# Refining a minibinder against a winged helix domain from Lasallia pustulata

The target is a winged helix-turn-helix transcription repressor DNA-binding protein, or possibly one domain of it, from Lasallia pustulata.

Target sequence: MTTHRNAQALSLLEDSATTGRSYVQDETGTREKLLSLTKSLSAAVELPSEAIQRMGWAEPARSAEVKIAGNLKLFDKLAEKEDVGLTAAELATESKADPILTSCIMRHLVAMNVVGEKGADHYVATPFSTALTEPKYRDGITYAYIPYLISL

Starting minibinder, 69 residues: GKDSEFYEEAERGFLRNISLLSLMYDYVERRLEDDDDDDDDLREAAQVVKAAMKMITANFKAFKKAAEQ

Co-folded model of the target and the binder:
């Protein structure tokens, strides 16, 4: 099964590259197709143990981290700096937050593709983290958890 | 054995995530006890962190139960 999985991953990679060239040209429907292909490619290369940890622990923790980081205004601070970025120490100082907590949150948000990393302990905004400075996106994390809280 | 290493790795991943959530919960609870920082967004953040902790704990318990078969 490993040989079949490797061949499938290569095929998805090739299809993603082809679709990506069309996507850059703004061809209709290519963004959605590219998204589907990249999700399939990611699933094809991820180990089952990695998927279990991502789905079981990391993704729920990411949602909480996004909520806390938003409350601390970390995404706002990063958006102000664009591609220059900020270190964890600078983020903690400007947000009057604990520096150890700030570093732990930011490292995990990088691992979860929420924010970027320019270098060791040096973070930059992404389009997604910049979107999270807007109330409609920021508040969506809370709405995702309200039904779960009621059922507990 | 190899199965043993799989479960140990998964448990370490769980412990890292629950530890981070616990740090976040402690931070939020301390902030909520401070009169200067009493807002509804912080209360919502506490609820989200608590829900995440409950969710991953339930997921890990189910994972361990399946492993014991």

The target's site is mostly helical. It runs from I52 and the loop residue W57, across P60, A61 and A64, to I68, L72 and L101. The charged E65 and K67 lie along it, with C104 and H108 on one flank and Y145 and L149 on the other. The binder covered this surface with two helices.

All structures and changes in binding described here came from computation, not from measurement. At each step, a script applied several mutations to the incumbent, the best design so far. Mutations always refer to the binder, and they were carried forward only where stated.

## Step 1: L20M, A45P, K54Q, I56T

With L20M, A45P, K54Q and I56T, predicted binding was much weaker. In the binder's first helix, M20 kept leucine's contacts with target E65, C104 and H108. In the second, T56 still touched target W57 but lost P60, while Q54 gained target Y148 and L152. P45 added target N71, but proline lacks the amide hydrogen a helix needs and may have strained the backbone.

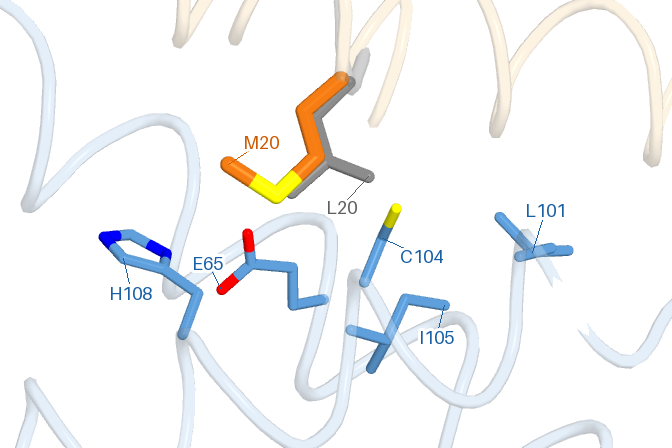
L20M near target E65, C104 and H108, with the old side chain gray, the new one orange and target residues blue. Only one of the repeated predictions is pictured each time, with dashes for its possible hydrogen bonds; the description keeps to bonds found in a majority of the models.

## Step 2: G13Y, Q47M, V48W

The predicted effect of G13Y, Q47M and V48W was strongly negative. Binder V48 had rested on target A64 and K67. Tryptophan left A64 and spread across target S63, K67, I141, T142, Y145 and L149, displacing binder A51 from L149. Y13 gained target Q53, and M47 only grazed L149. The large rings may have interfered with close seating of the helices, despite their added contacts.

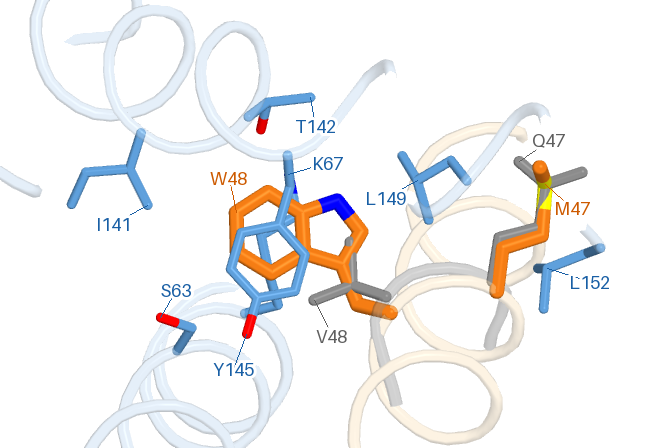
V48W and Q47M beside target K67, T142, Y145 and L149.

## Step 3: L20F, L23I, F60W

L20F, L23I and F60W gave a design far inferior by the score. F20 traded target H108 for I105, I23 remained at the fringe of target L101, and W60 lay against target W57 as phenylalanine had. Such modest contact changes do not explain so large a drop.

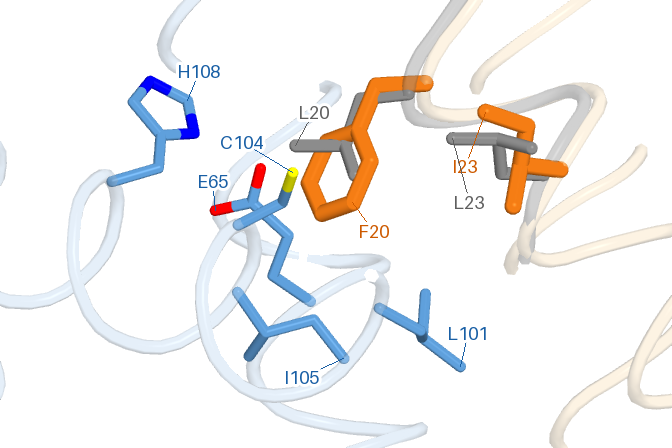
L20F and L23I near target L101, C104, I105 and H108.

## Step 4: D39L, E44V, A52I, K54F

Predicted binding weakened with D39L, E44V, A52I and K54F. Valine removed the salt bridge from binder E44 to target K67. Binder I52 filled the space by target P60, S63, A64 and Y145, but its neighbors V48, A51 and M55 each lost a contact, suggesting crowding. Neither L39, in the binder's loop, nor F54 engaged the target steadily.

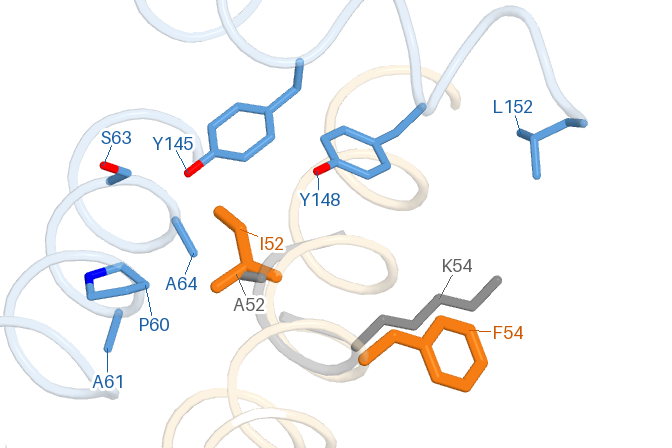
A52I and K54F with target P60, A64, Y145 and Y148.

## Step 5: A10S, F14Y, V48H, F63L

The combination of A10S, F14Y, V48H and F63L was inferior by the score. S10 and Y14 preserved the existing interactions with target W57. The more polar H48 kept target K67 but left A64, and the shorter L63 no longer reached target I52. Either loss of nonpolar contact could have contributed.

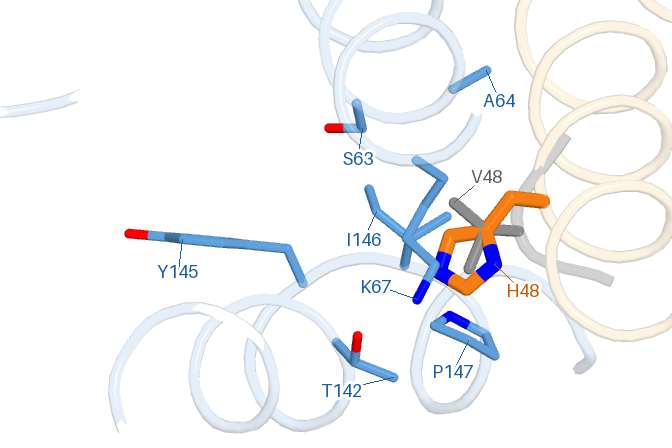
V48H among target A64, K67, T142 and Y145.

## Step 6: A10H, F14L, D41E

For A10H, F14L and D41E, predicted binding fell sharply. H10 gained target S49 and Q53 but gave up alanine's backbone hydrogen bond to W57. L14 still met W57, while binder F63 lost both that residue and target I52. E41 formed a salt bridge with target R138, yet binder E44 now sat near the like-charged target D139. The scattered changes suggest that the binder had shifted.

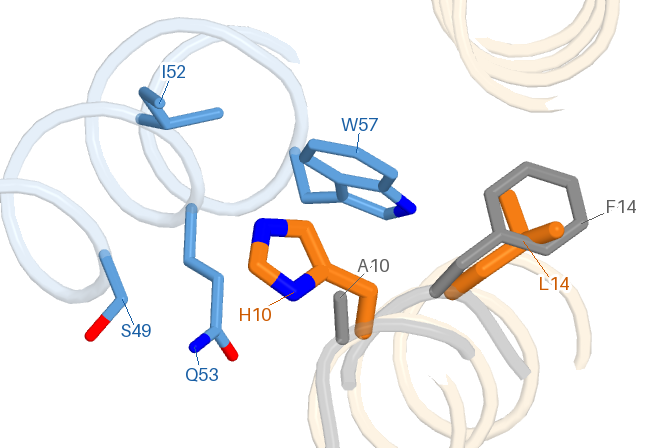
A10H and F14L near target S49, I52, Q53 and W57.

## Step 7: F14Y, D41W, A51L, M55F

F14Y, D41W, A51L and M55F had a large negative predicted effect. L51 extended from target L149 to Y145, Y148 and L152, but F55 lost both tyrosines that the flexible methionine had touched, keeping only P60. W41 met target N71, binder A45 left target K67, and Y14 stayed on W57. Added bulk on the second helix seems to have traded one set of contacts for another.

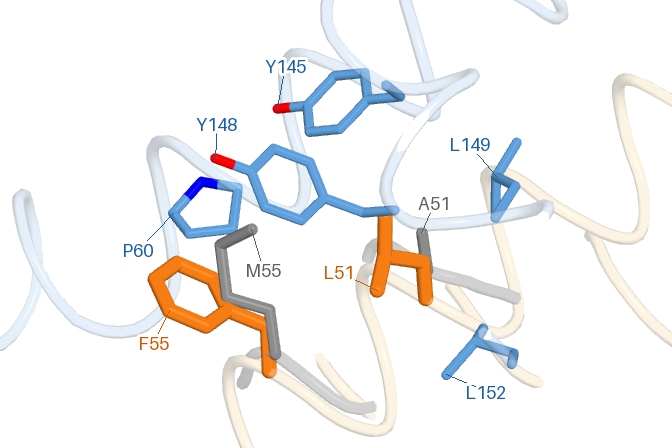
A51L and M55F against target P60, Y145, Y148 and L149.

## Step 8: L23Q, M24L, F63L

L23Q, M24L and F63L made predicted binding weaker. Binder M24 had spanned target A64, E65, I68 and I105. Branched leucine gained L101 but lost A64, and nearby binder L20 slipped off target C104 and H108. Q23 stayed peripheral, and L63 again fell short of target I52. Methionine's longer, adaptable chain may suit this surface better.

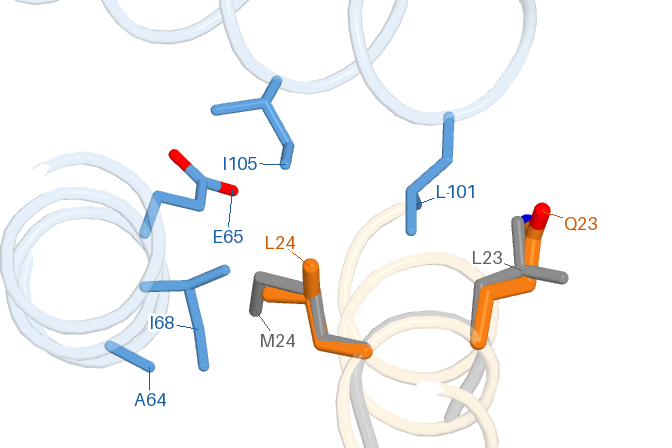
M24L and L23Q by target A64, I68, L101 and I105.

## Step 9: F14L, R16H, A51R, F63I

After F14L, R16H, A51R and F63I, the design was inferior by the score. L14 merely brushed target W57, and I63 lost target I52, thinning the packing at that end of the site. Charged R51 gave up the greasy target L149 without finding another partner, and H16 only skimmed target H108. Binder Y27 gained a hydrogen bond to target N71, evidently without compensating.

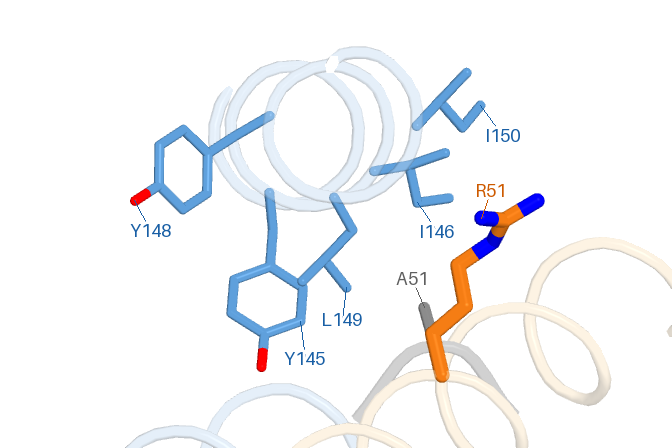
A51R beside target Y145, Y148 and L149.

## Step 10: A10F, N17L, Y27Q, M55I

The predicted effect was negative for A10F, N17L, Y27Q and M55I. L17 added target A58 and H108 to asparagine's W57 and A61, and I55 kept methionine's partners. F10 covered target S49, I52, Q53 and W57, but the backbone hydrogen bond to W57 vanished, and binder F6 and F63 lost S49 and I52, respectively. Polar Q27 let go of target L72. These losses may have outweighed the gains.

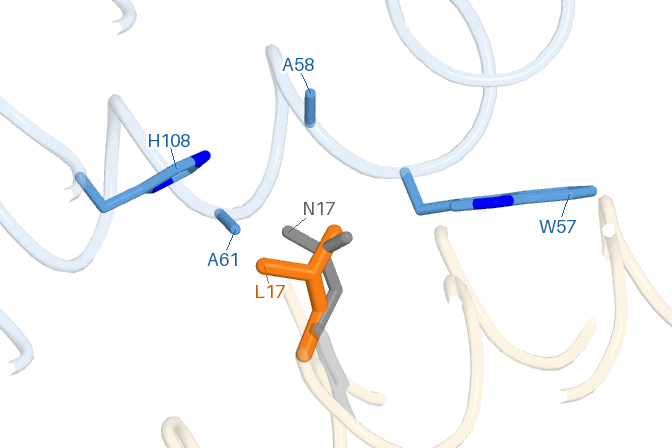
N17L among target W57, A58, A61 and H108.

## Step 11: E9Y, L20S, V49L

With E9Y, L20S and V49L, predicted binding dropped a long way. Y9 gained target S49, E50 and Q53, but little S20 scarcely reached E65 and C104. Binder L49 lost valine's contact with target I68, and binder M24 came away from both I68 and A64. Loosening of this central hydrophobic cluster is a plausible cause.

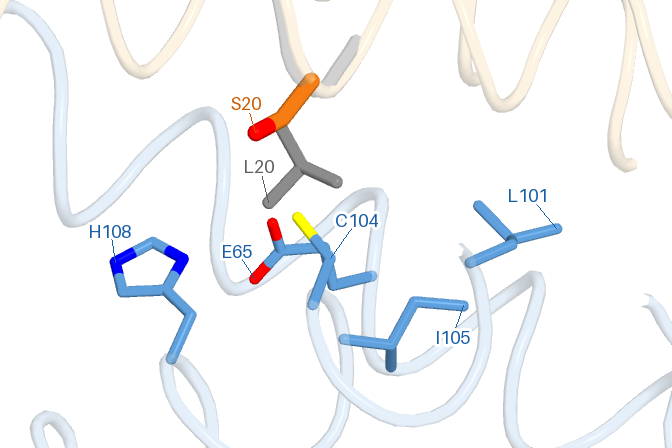
L20S near target E65, C104 and H108.

## Step 12: N17L, L20T, E44N, I56M

N17L, L20T, E44N and I56M made predicted binding stronger, and all were carried into a new incumbent. L17 again contacted target W57, A58, A61 and H108, while M56 added A61 to isoleucine's W57 and P60. Binder L21 gained target A64, and binder A52 gained P60. T20 touched only target C104, and N44 gave up the salt bridge to K67.

Better hydrophobic coverage around target A61 may have outweighed those losses. No single mutation can be credited, however, and N17L had also appeared in the inferior design of step 10.

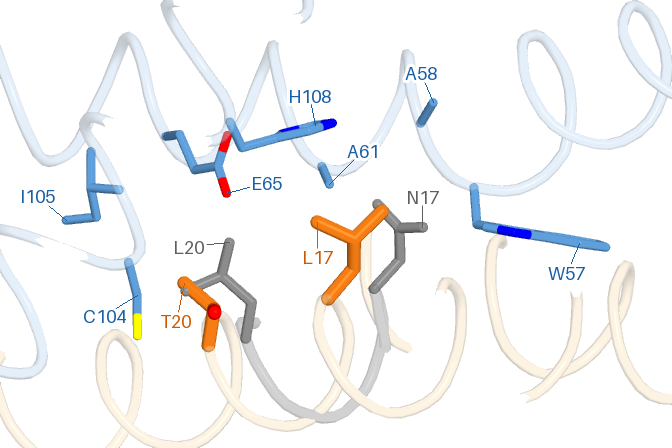
N17L and L20T with target W57, A58, A61, C104 and H108.

## Step 13: G13S, Y27M, A52T

G13S, Y27M and A52T proved superior by the score, and this design became the incumbent. Glycine had made no steady contact, whereas S13 hydrogen-bonded to target W57; serine is also less disruptive to a helix. T52 kept target P60, added A64 and hydrogen-bonded to Y145.

M27 retained target L72 and L101 but shed the I68 contact and N71 hydrogen bond that tyrosine had made in the previous incumbent. Binder R31 now bonded to the backbone of target S95 and K96, and binder L23 settled onto L101. The slimmer methionine may have let this end of the helix approach more closely.

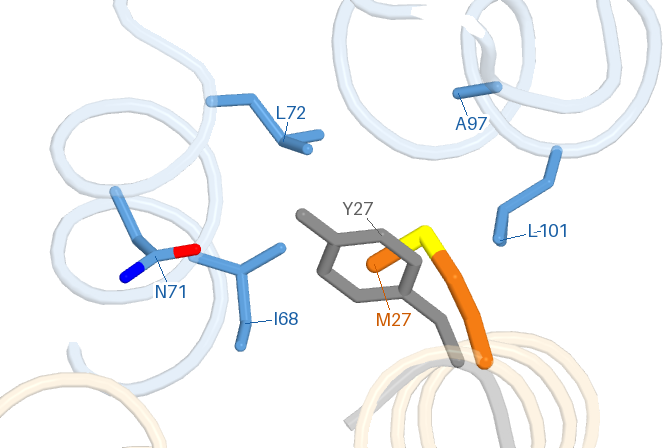
Y27M near target I68, N71, L72 and L101.

## Step 14: A10F, T52A, K61E

Predicted binding was essentially unchanged by A10F, T52A and K61E, so the incumbent stayed. F10 broadened its contact from target Q53 to include S49, I52 and W57, as binder F63 left W57. Binder A52 lost target A64 and the hydrogen bond to Y145, and binder position 61 remained off the interface. Gains and losses may have canceled, or neither mattered much.

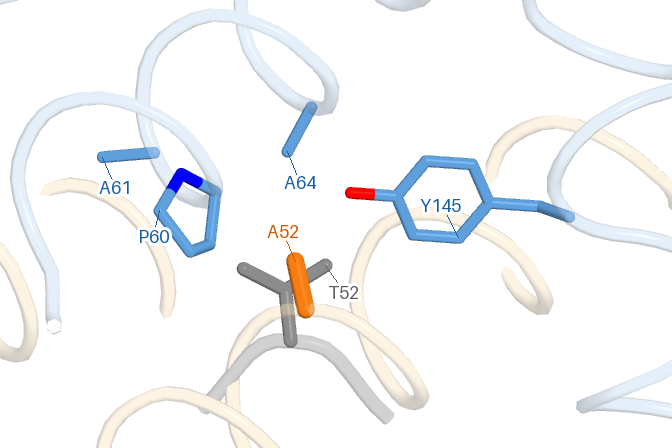
T52A beside target P60, A64 and Y145.

## Step 15: F6L, R31F, F60L

F6L, R31F and F60L had a negative predicted effect. L6 and L60 still touched target S49 and W57, respectively, though with smaller side chains. Phenylalanine could not replace the hydrogen bonds from binder R31 to the backbone of target S95 and K96, and made only glancing contact there. That loss is a likely contributor, although binder S13 gained a bond to target Q53.

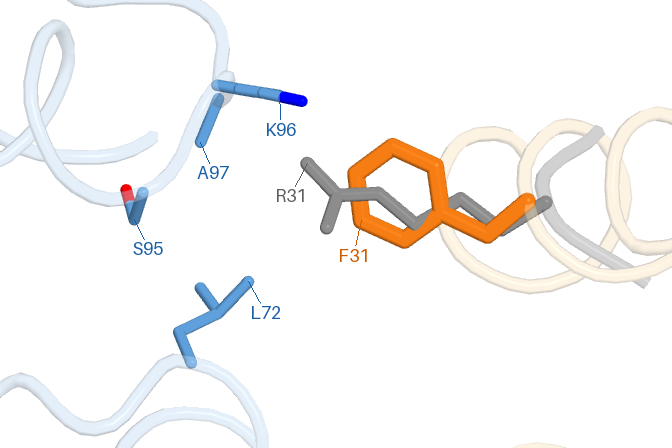
R31F by target L72, S95 and K96.

## Step 16: L21W, D41Q, M56Y

The design with L21W, D41Q and M56Y was far inferior by the score. Its placement on the target was too uncertain to read contacts from. In the incumbent, binder L21 and M56 both lay against target A61, where two large rings might not fit. Glutamine also removed the charge of binder D41, which by then paired with target K67.

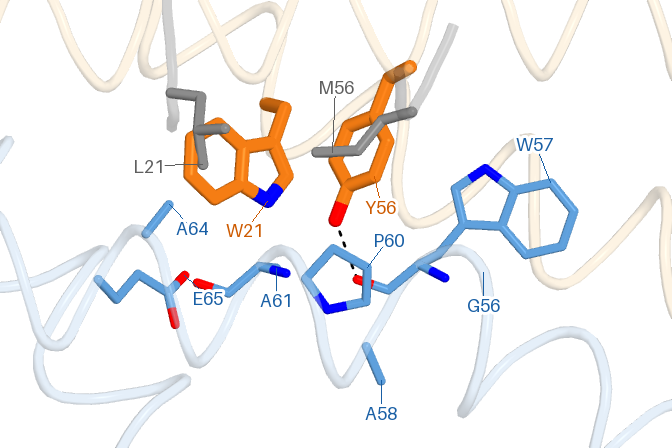
M56Y and L21W with target W57, P60, A61 and A64.

## Step 17: S13D, F14W, L17Q, M56E

S13D, F14W, L17Q and M56E left predicted binding much weaker. D13 and W14 maintained the interactions with target W57. Q17 lost target A58 and H108, and binder L21 lost A61 and A64. E56 hydrogen-bonded to the backbone of target A61, but placed a charge against nonpolar W57 and P60. Shedding water from polar groups on this patch was probably costly.

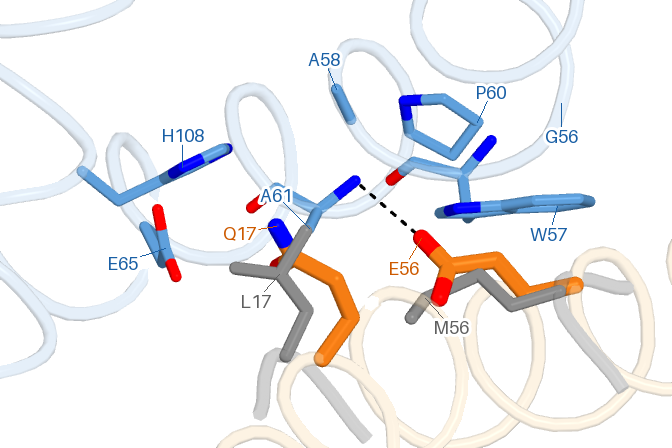
L17Q and M56E near target W57, P60, A61 and H108.

## The final design

The best design was the incumbent from step 13, carrying G13S, N17L, L20T, Y27M, E44N, A52T and I56M. Its predicted binding was much stronger than the starting design's, and its interface was modelled with confidence.

Final sequence: GKDSEFYEEAERSFLRLISTLSLMYDMVERRLEDDDDDDDDLRNAAQVVKATMKMMTANFKAFKKAAEQ

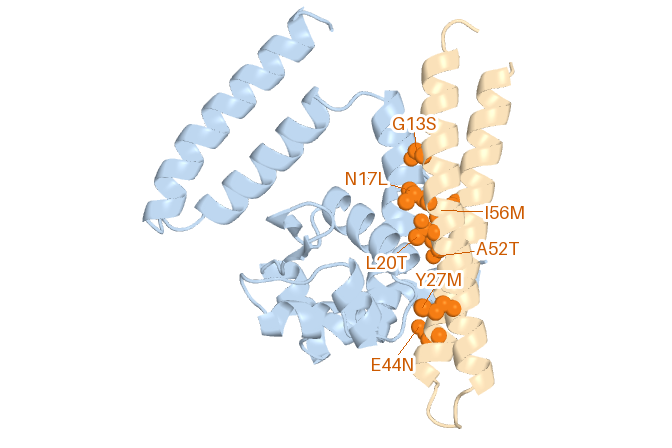
The final complex, with the target pale blue, the binder pale orange and side chains that differ from the start shown as orange spheres.

## What the predictions favor

Because mutations came in groups, preferences at individual positions are inferences. The predictions favor hydrophobic coverage of target W57, P60, A61 and A64 by medium-sized side chains at binder L17, L21 and M56. Phenylalanines at binder positions 14, 60 and 63 surround W57, with F63 also reaching target I52. Farther along, flexible M24 and M27 and compact V48 and V49 cover target A64, I68, L72, L101 and I105.

Polar groups are favored where they have partners: binder S13 with target W57, R31 with the S95 and K96 backbone, and D41 with K67 and N71. Threonine suited binder positions 20 and 52, although the T52 hydrogen bond to target Y145 and the original binder E44 salt bridge could each be lost in combinations that scored at least as well.

The predictions discourage large rings at binder positions 20, 21, 48 and 56, polar replacements for L17 and M56, smaller residues at 63, and proline within a helix. Above all, they favor side chains that add contact while leaving their neighbors seated on the target.